Antibody mutations against a bacterial DUF503 protein

The target was a bacterial DUF503 domain-containing protein, or possibly one domain of it: MVVGIARYELVLHAPQNLKEKRGIVRKILGRCRERFPISAAEVGCHDLWQRASIGVAVVVADEAEADSVFARIEEEIDRIGLAEVCDRETEFVHL

The starting antibody Fv, numbered sequentially along each chain, was: VH: QVQLVQSGAEVKKPGASVKVSCKGSGYSLANSYFHWVRQAPGQRLEWIGEIDTNDGETKYNQKFKGRVTLTVDISASTAYMELSSLRSEDTAVYYCAREAAREPEEIWGQGTLVTVSS VL: DVVMTQSPLSLPVTPGEPASISCRSSQSPRYKNGRSYVNWYLQKPGQSPQLLIYGVSHRYSGVPDRFSGSGSGTDFTLKISRVEAEDVGVYYCMQRDRGSRTFGQGTKVEIK

Co-folded model of the target and the binder:
């Protein structure tokens, strides 16, 4: 059993204030939670308009499956078109 | 078992419209994306657009924006592509493909030849 | 717009030997650690395309382990460790970029 952990650093497209930023982040988190078997939250850059850090955890059979889910999430964020993933860091916990 | 079956070949005149259907069997169309891709004779694959089966949201290749409409009827398990103002350069095989959102599952239809000639 | 350039465009192979296909994207990652979203497809004679590799390096379900994908930045490679007769056809790379998908020209793989 593997717990995959990922942190995505996002650059947001042109929000005009923190309210708009939070709307973008809420859409991204909601879409990811709806479509993937994950736990997800905003975990950094809360006071910045153009940045957000989001954290994701998934329970899978092996690291390759976790990597596949993380790649699909990154593609989903890109598909939304409201943010770009500028960095992804991953870690795996084997149990 | 699981497959996408597309409507039959079409012959159209310039200026007409065509609507190609893509029917799924063997599973639900929910939580997926339907892509449409065409291939003119001897040419590369060309992406036309996609539709999200959950909310009907579409994205189009800018080349086709204004001429293409993608729709999905979940109860009929069928996706549709309508292309208007046809020209001879629109002659191609048109494919549908279903991409599941969660899993990297991707299934292609058999293709539909659309011929545009005067 | 993204342009995907494949090399070679024609690849005659002998069964049992390795094969390698390159794909170059015209778009660099926008950020130092940015990723590219690249898939590989095989279109066998008379058939529709089928997915082989997604996300640069992940084999699609049911794809033999003789197929592997790799790459980063603008350069991507599909390798077949031992070509079999059933592997003939046209191979396409495809890159997804924010609301757009672009296929390469294709590489025709044939026995000989």

All structures and outcomes described here were predicted by a model, and none was measured in an experiment.

The first candidate changed VL arginine 96 to tyrosine and VL arginine 101 to aspartate. It ranked far lower than the starting design, which remained the reference, the design on which each new candidate was built and against which it was judged. Both CDR-L3 arginines had sat near the like charge of target Arg79, so removing them might have looked helpful. The mutant could not be placed on the target with confidence, however, leaving no reliable contacts to explain the loss.

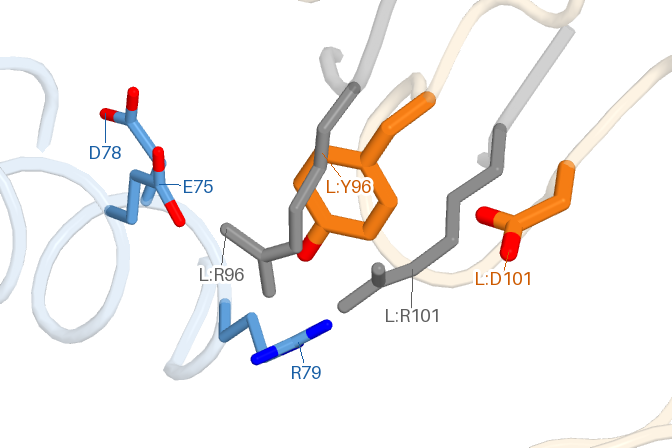
VL Arg96 to tyrosine and Arg101 to aspartate near target Glu75, Asp78 and Arg79, with old side chains gray, new ones orange and target residues blue. The close-ups each come from a single predicted structure, whose polar contacts are dashed; the text goes by what most predictions agree on, which may be fewer bonds.

Changing VH alanine 101 to phenylalanine, in CDR-H3, brought a large predicted gain, and this candidate became the reference. Alanine had rested against target Arg35. Phenylalanine kept that contact and added a hydrogen bond from its backbone to target Arg72. An aromatic ring can cover much more of an arginine than a methyl group can, which probably contributed.

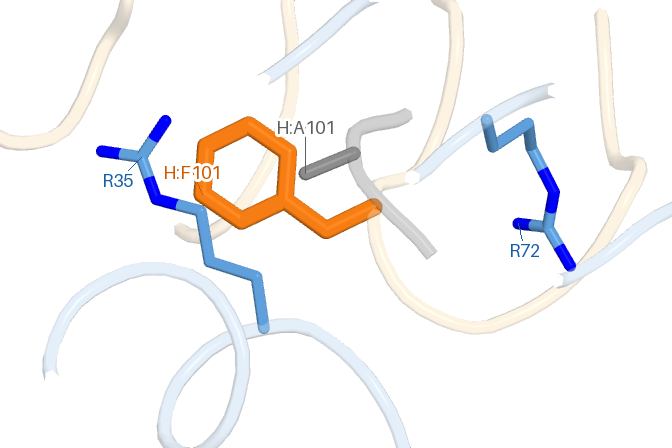
VH Ala101 to phenylalanine, with target Arg35 and Arg72.

The next candidate combined VH tyrosine 33 to glutamate with VL arginine 35 to tyrosine. Predicted affinity decreased sharply. In CDR-H1, Tyr33 had hydrogen-bonded to target Arg35 and Glu76 while leaning on Arg79, whereas glutamate offered only a salt bridge to Arg79. The new CDR-L1 tyrosine lay against target Phe70, Ala71, Glu74 and Arg88, replacing a like-charge approach to Arg88 with a hydrogen bond. The lost VH ring seemed the likelier cause, though this pair could not establish that.

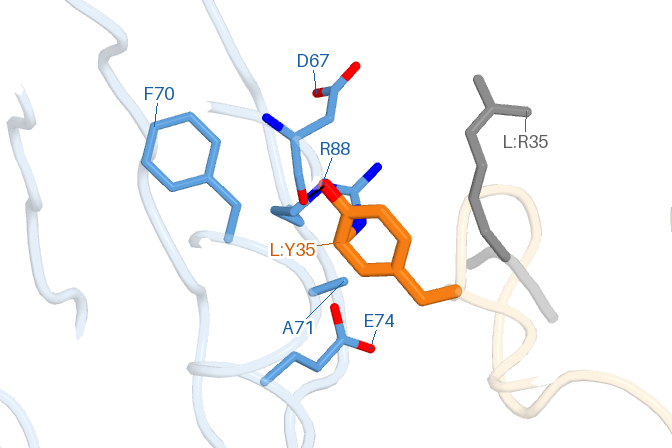
VL Arg35 to tyrosine, with target Asp67, Phe70, Ala71, Glu74 and Arg88.

Mutating VL histidine 58 to tyrosine left the ranking about the same, so the reference kept histidine. This CDR-L2 position traded packing against target Ala64 for a hydrogen bond to Asp67, apparently an even exchange.

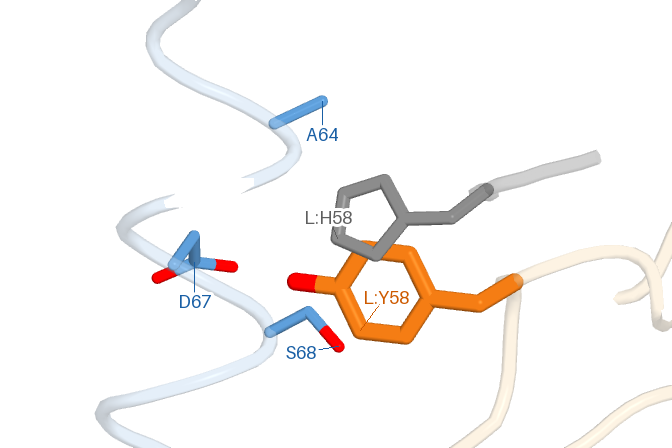
VL His58 to tyrosine, beside target Ala64, Asp67 and Ser68.

With VH phenylalanine 101 changed to glutamate, the predicted effect was strongly negative. Glutamate still touched target Arg35 but formed no salt bridge with it, and the backbone hydrogen bond to target Arg72 disappeared. VH Tyr33 also lost its hold on target Glu76 and Arg79. An opposite charge was seemingly a poor substitute for a broad ring beside this arginine.

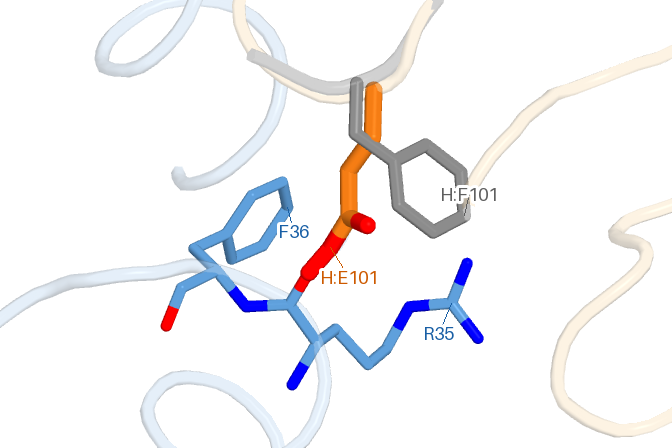
VH Phe101 to glutamate near target Arg35 and Phe36, with the old binder overlaid on the new pose.

A candidate carrying VL histidine 58 to aspartate ranked lower. The contact with target Ala64 was gone, and aspartate found no lasting partner. A short acidic side chain may be ill suited to this stretch of target helix, which carries its own negative charge at Asp67.

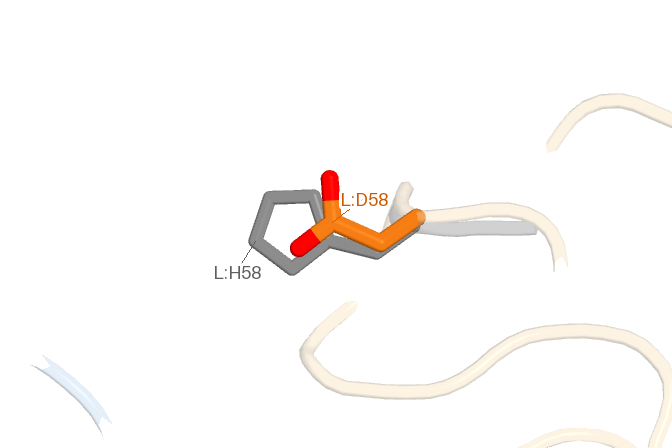
VL His58 to aspartate, with the old binder overlaid on the new pose.

The mutation of VH glutamate 50 to glutamine, in CDR-H2, made little difference by the score and was not kept. Glutamate had formed a salt bridge with target Arg79, which glutamine only grazed. VH Glu99 also paired with that arginine in the reference, perhaps making the charge at position 50 dispensable.

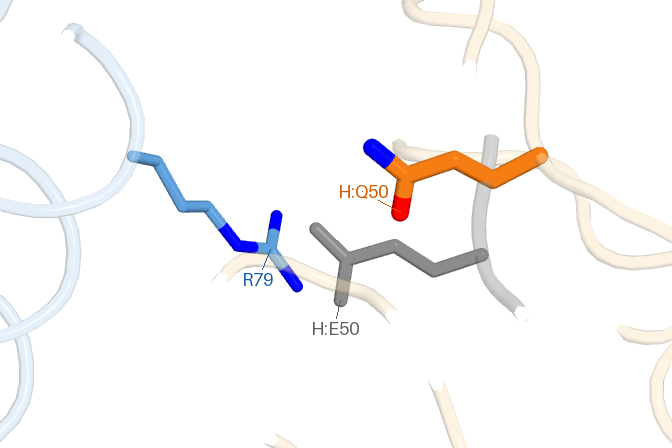
VH Glu50 to glutamine, beside target Arg79.

Next came VH proline 104 to glycine, a predicted loss. This CDR-H3 proline had only brushed target Ser68 and Arg72, and glycine made no stable contact. Among other shifts, VH Phe101 lost its backbone hydrogen bond to target Arg72. Proline restricts a backbone while glycine frees it, so the proline may have mattered mainly by holding the loop in shape.

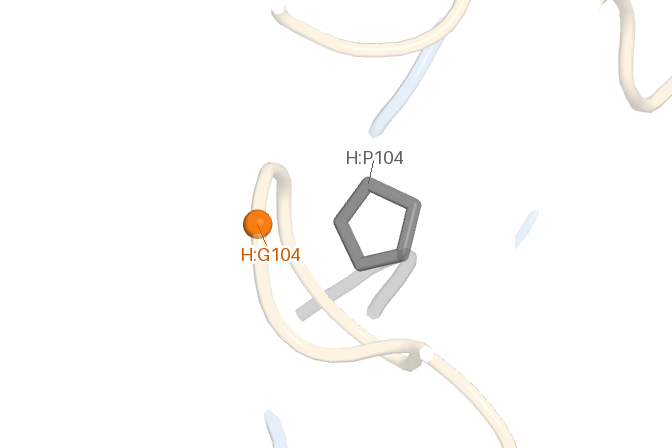
VH Pro104 to glycine, with the old binder overlaid on the new pose.

Pairing VH tyrosine 33 to phenylalanine with VL tyrosine 54 to threonine left predicted affinity essentially unchanged, and the reference stood. VH Phe33 still lay against target Arg79 but, lacking a hydroxyl, gave up the hydrogen bonds to Arg35 and Glu76. In the VL framework, threonine lost the contact that tyrosine had made with target Ser68. Unless the mutations offset each other, neither the VH hydroxyl nor the framework contact was worth much.

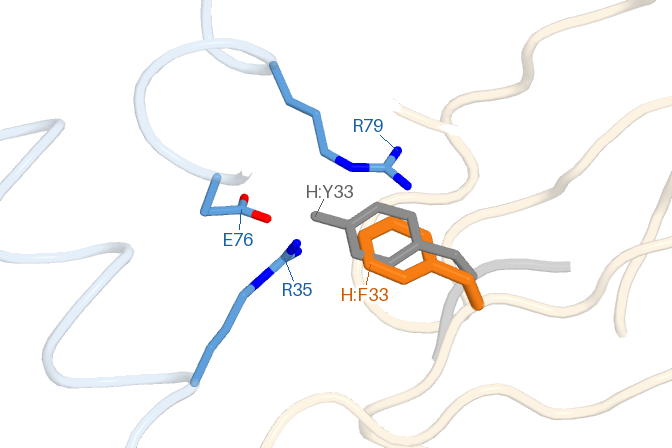
VH Tyr33 to phenylalanine, with target Arg35, Glu76 and Arg79.

Changing VH tyrosine 33 to aspartate gave a candidate that was far inferior by the score. Aspartate formed salt bridges with target Arg35 and Arg79, but the packing against Arg79 and the hydrogen bond to Glu76 were lost. Together with the glutamate and phenylalanine candidates, this suggested that the position needed its aromatic ring more than a complementary charge.

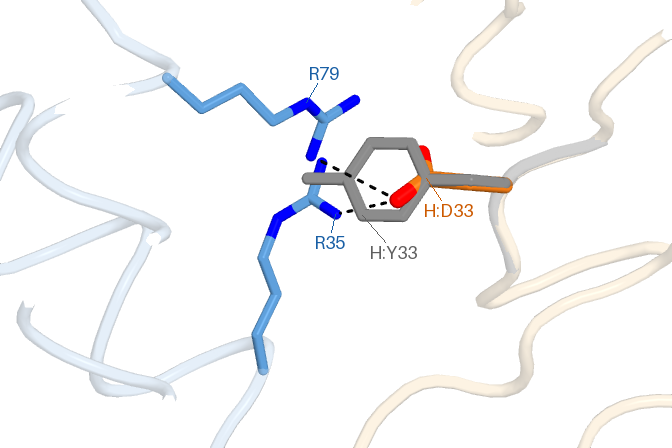
VH Tyr33 to aspartate near target Arg35 and Arg79, with the old binder overlaid on the new pose.

Another candidate joined VH glutamate 99 to glutamine with VL arginine 35 to asparagine. It ranked about level with the reference and was set aside. In CDR-H3, glutamine removed a like-charge approach to target Glu75 but also the salt bridge to Arg79. The VL asparagine removed a positive charge near target Arg88 and settled against Ala71, hydrogen-bonding to its backbone. These benefits and costs may have cancelled.

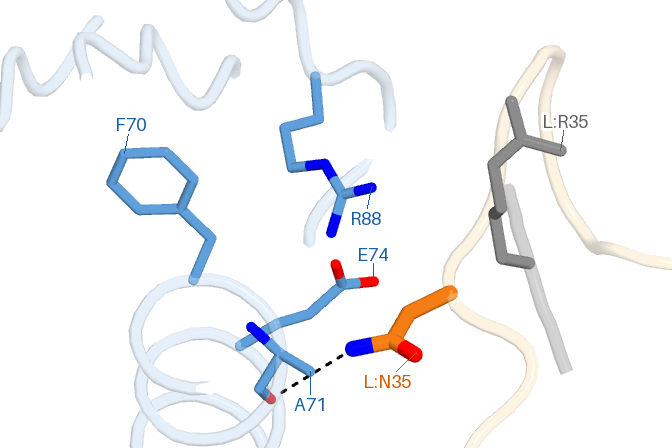
VL Arg35 to asparagine, with target Phe70, Ala71, Glu74 and Arg88.

When VH phenylalanine 101 was changed to isoleucine, predicted affinity decreased. Isoleucine nestled against target Arg35 and Phe36, but the backbone hydrogen bond to Arg72 was missing. Hydrophobic bulk alone therefore seemed insufficient. Alanine, glutamate and isoleucine all lacked both the flat ring and that bond, and all ranked below phenylalanine.

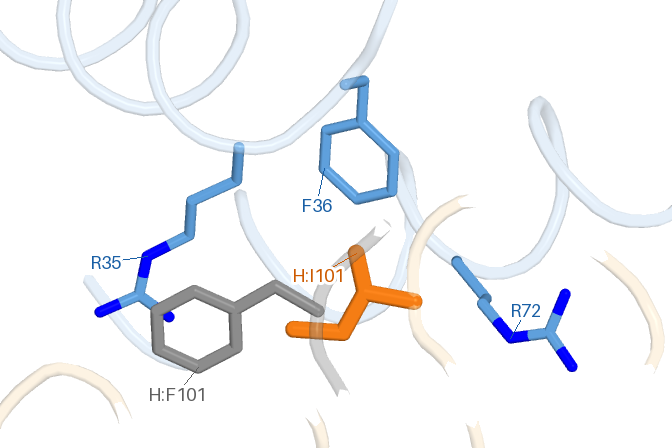
VH Phe101 to isoleucine, with target Arg35, Phe36 and Arg72.

The combination of VL histidine 58 to phenylalanine and VL arginine 96 to serine ranked higher, and both mutations entered the reference. Where histidine had touched target Ala64, phenylalanine spread along the helix over Asp67, Ser68 and Ala71. Serine replaced a salt bridge to target Glu75 with a hydrogen bond and took a positive charge away from the vicinity of Arg79. Better packing, reduced repulsion or both could have been responsible, since neither mutation was tested alone.

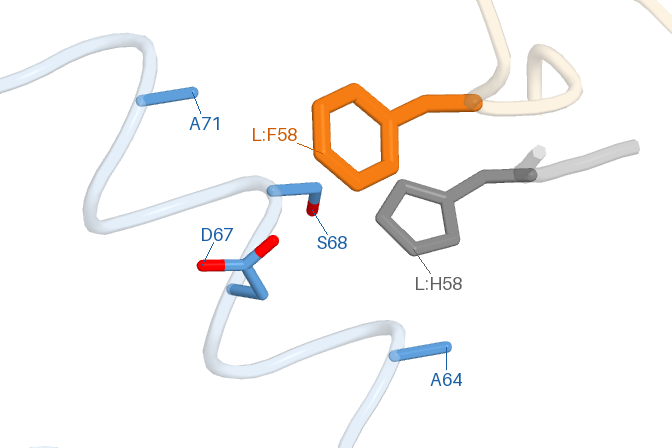
VL His58 to phenylalanine, with target Ala64, Asp67, Ser68 and Ala71.

For VL tyrosine 37 to phenylalanine, in CDR-L1, the predicted effect was positive, and the mutation was carried forward. Tyrosine had contacted target Ala71 and Glu75 and hydrogen-bonded to their backbone. Phenylalanine instead lay against Glu74, Glu75 and Asp78, while VH Lys59 gained packing against target Arg79. Losing the hydroxyl may have let the ring sit more comfortably on the nonpolar stems of those acidic side chains.

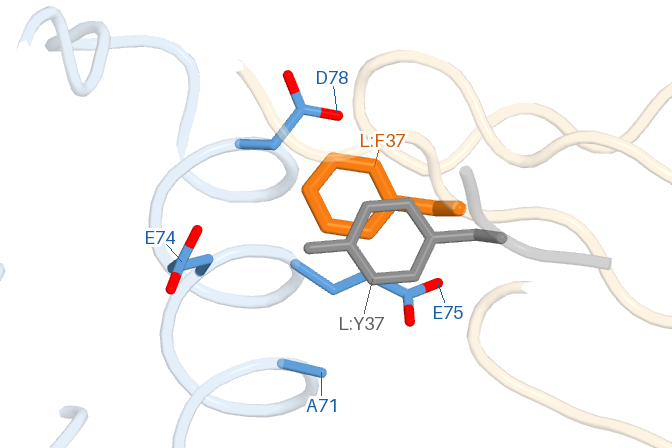
VL Tyr37 to phenylalanine, with target Ala71, Glu74, Glu75 and Asp78.

On this updated reference, VH glutamate 50 to glutamine was tried again. The predicted effect was neutral, and glutamate stayed. This time the salt bridge to target Arg79 became a hydrogen bond, further evidence that the position did not depend on a full charge.

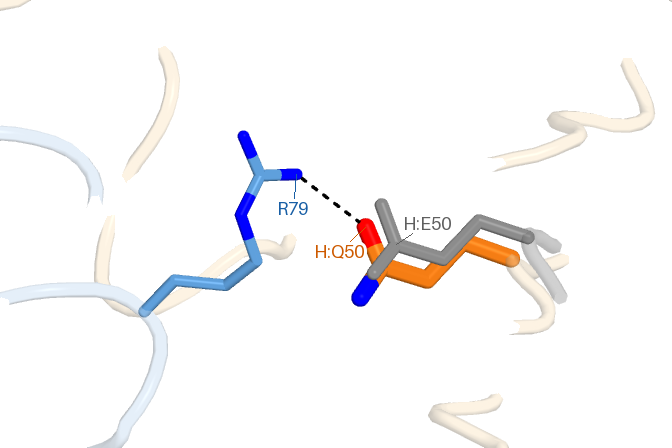
VH Glu50 to glutamine, with target Arg79.

Tested by itself, VL arginine 35 to tyrosine produced neither a predicted gain nor a loss and was not adopted. In this reference, arginine formed salt bridges with target Asp67 and Glu74 but sat near Arg88. Tyrosine exchanged those bridges for hydrogen bonds and packed more widely, reaching target Phe70 and Arg88. The tie pointed toward VH Glu33 as the problem in the earlier pair, although the surrounding design had since changed.

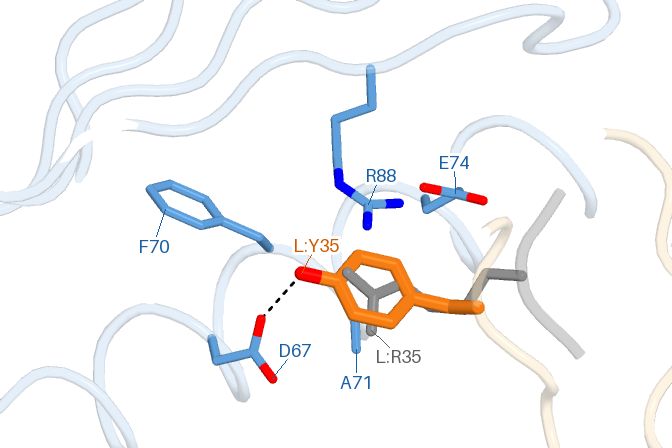
VL Arg35 to tyrosine, among target Asp67, Phe70, Ala71, Glu74 and Arg88.

The candidate with VH asparagine 54 changed to aspartate was comparable by the score, leaving the reference in place. This CDR-H2 asparagine had made only glancing contact with target Glu34 and Arg35. Aspartate gained a salt bridge to Arg35 but brought its charge close to Glu34, so attraction and repulsion plausibly balanced.

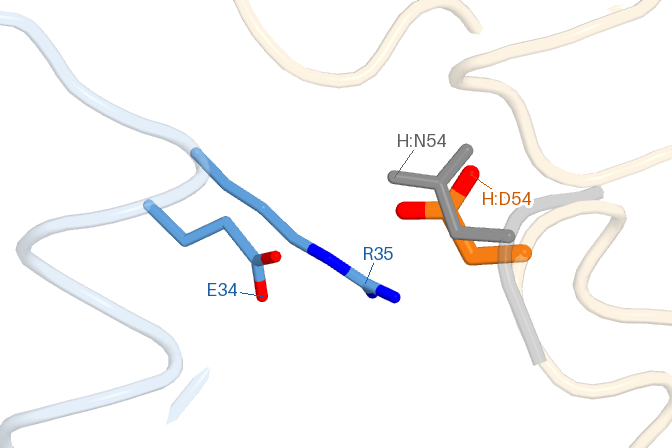
VH Asn54 to aspartate, beside target Glu34 and Arg35.

Changing VL phenylalanine 58 to glutamate together with VL serine 96 to lysine resulted in a predicted loss. Glutamate gave up the ring's packing against target Asp67, Ser68 and Ala71 and held no steady contact. Lysine formed a salt bridge with target Glu75 but approached the positive charges of Arg72 and Arg79. Either mutation could have been costly, and neither was kept.

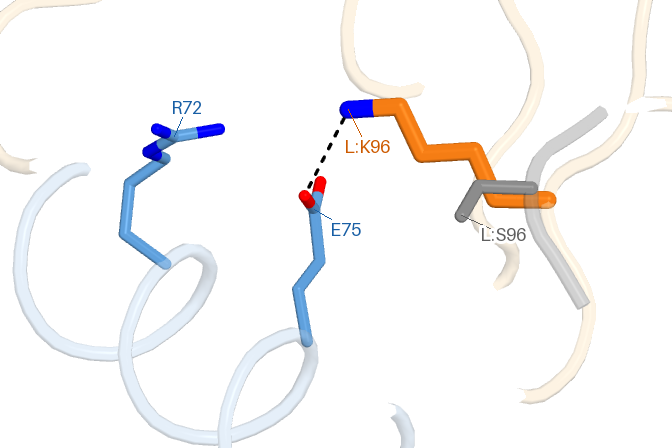
VL Ser96 to lysine, with target Arg72 and Glu75.

The best design overall thus carried VH Phe101 with VL Phe37, Phe58 and Ser96. It ranked far higher than the start, and its interface was predicted with confidence. Its sequence was: VH: QVQLVQSGAEVKKPGASVKVSCKGSGYSLANSYFHWVRQAPGQRLEWIGEIDTNDGETKYNQKFKGRVTLTVDISASTAYMELSSLRSEDTAVYYCAREAFREPEEIWGQGTLVTVSS VL: DVVMTQSPLSLPVTPGEPASISCRSSQSPRYKNGRSFVNWYLQKPGQSPQLLIYGVSFRYSGVPDRFSGSGSGTDFTLKISRVEAEDVGVYYCMQSDRGSRTFGQGTKVEIK

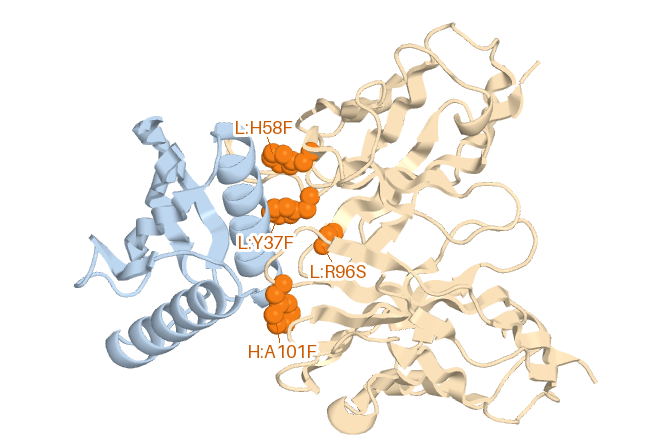
The whole final complex, with the target pale blue, the binder pale orange and the side chains that differ from the start as orange spheres.

Although this largely helical target surface was rich in charges, the predictions favored aromatic rings laid against it. The clearest preferences were phenylalanine at VH 101, against target Arg35 with a backbone bond to Arg72, and a ring at VH 33, against target Arg79. They also favored phenylalanine over tyrosine at VL 37, along target Glu74, Glu75 and Asp78, and proline over glycine at VH 104. Phenylalanine at VL 58, on the helix around target Ser68, and a small neutral serine at VL 96, beside target Glu75, were favored as a pair.

Salt bridges surrounded these contacts, but those from VH Glu50 and VL Arg35 could be exchanged at little predicted cost, and adding one at VH 54 brought no clear benefit. The predictions argued against acidic residues at VH 33, VH 101 and VL 58, even where a target arginine lay within reach. More tentatively, they disfavored a positive charge at VL 96, where pairing with target Glu75 also meant approaching Arg79.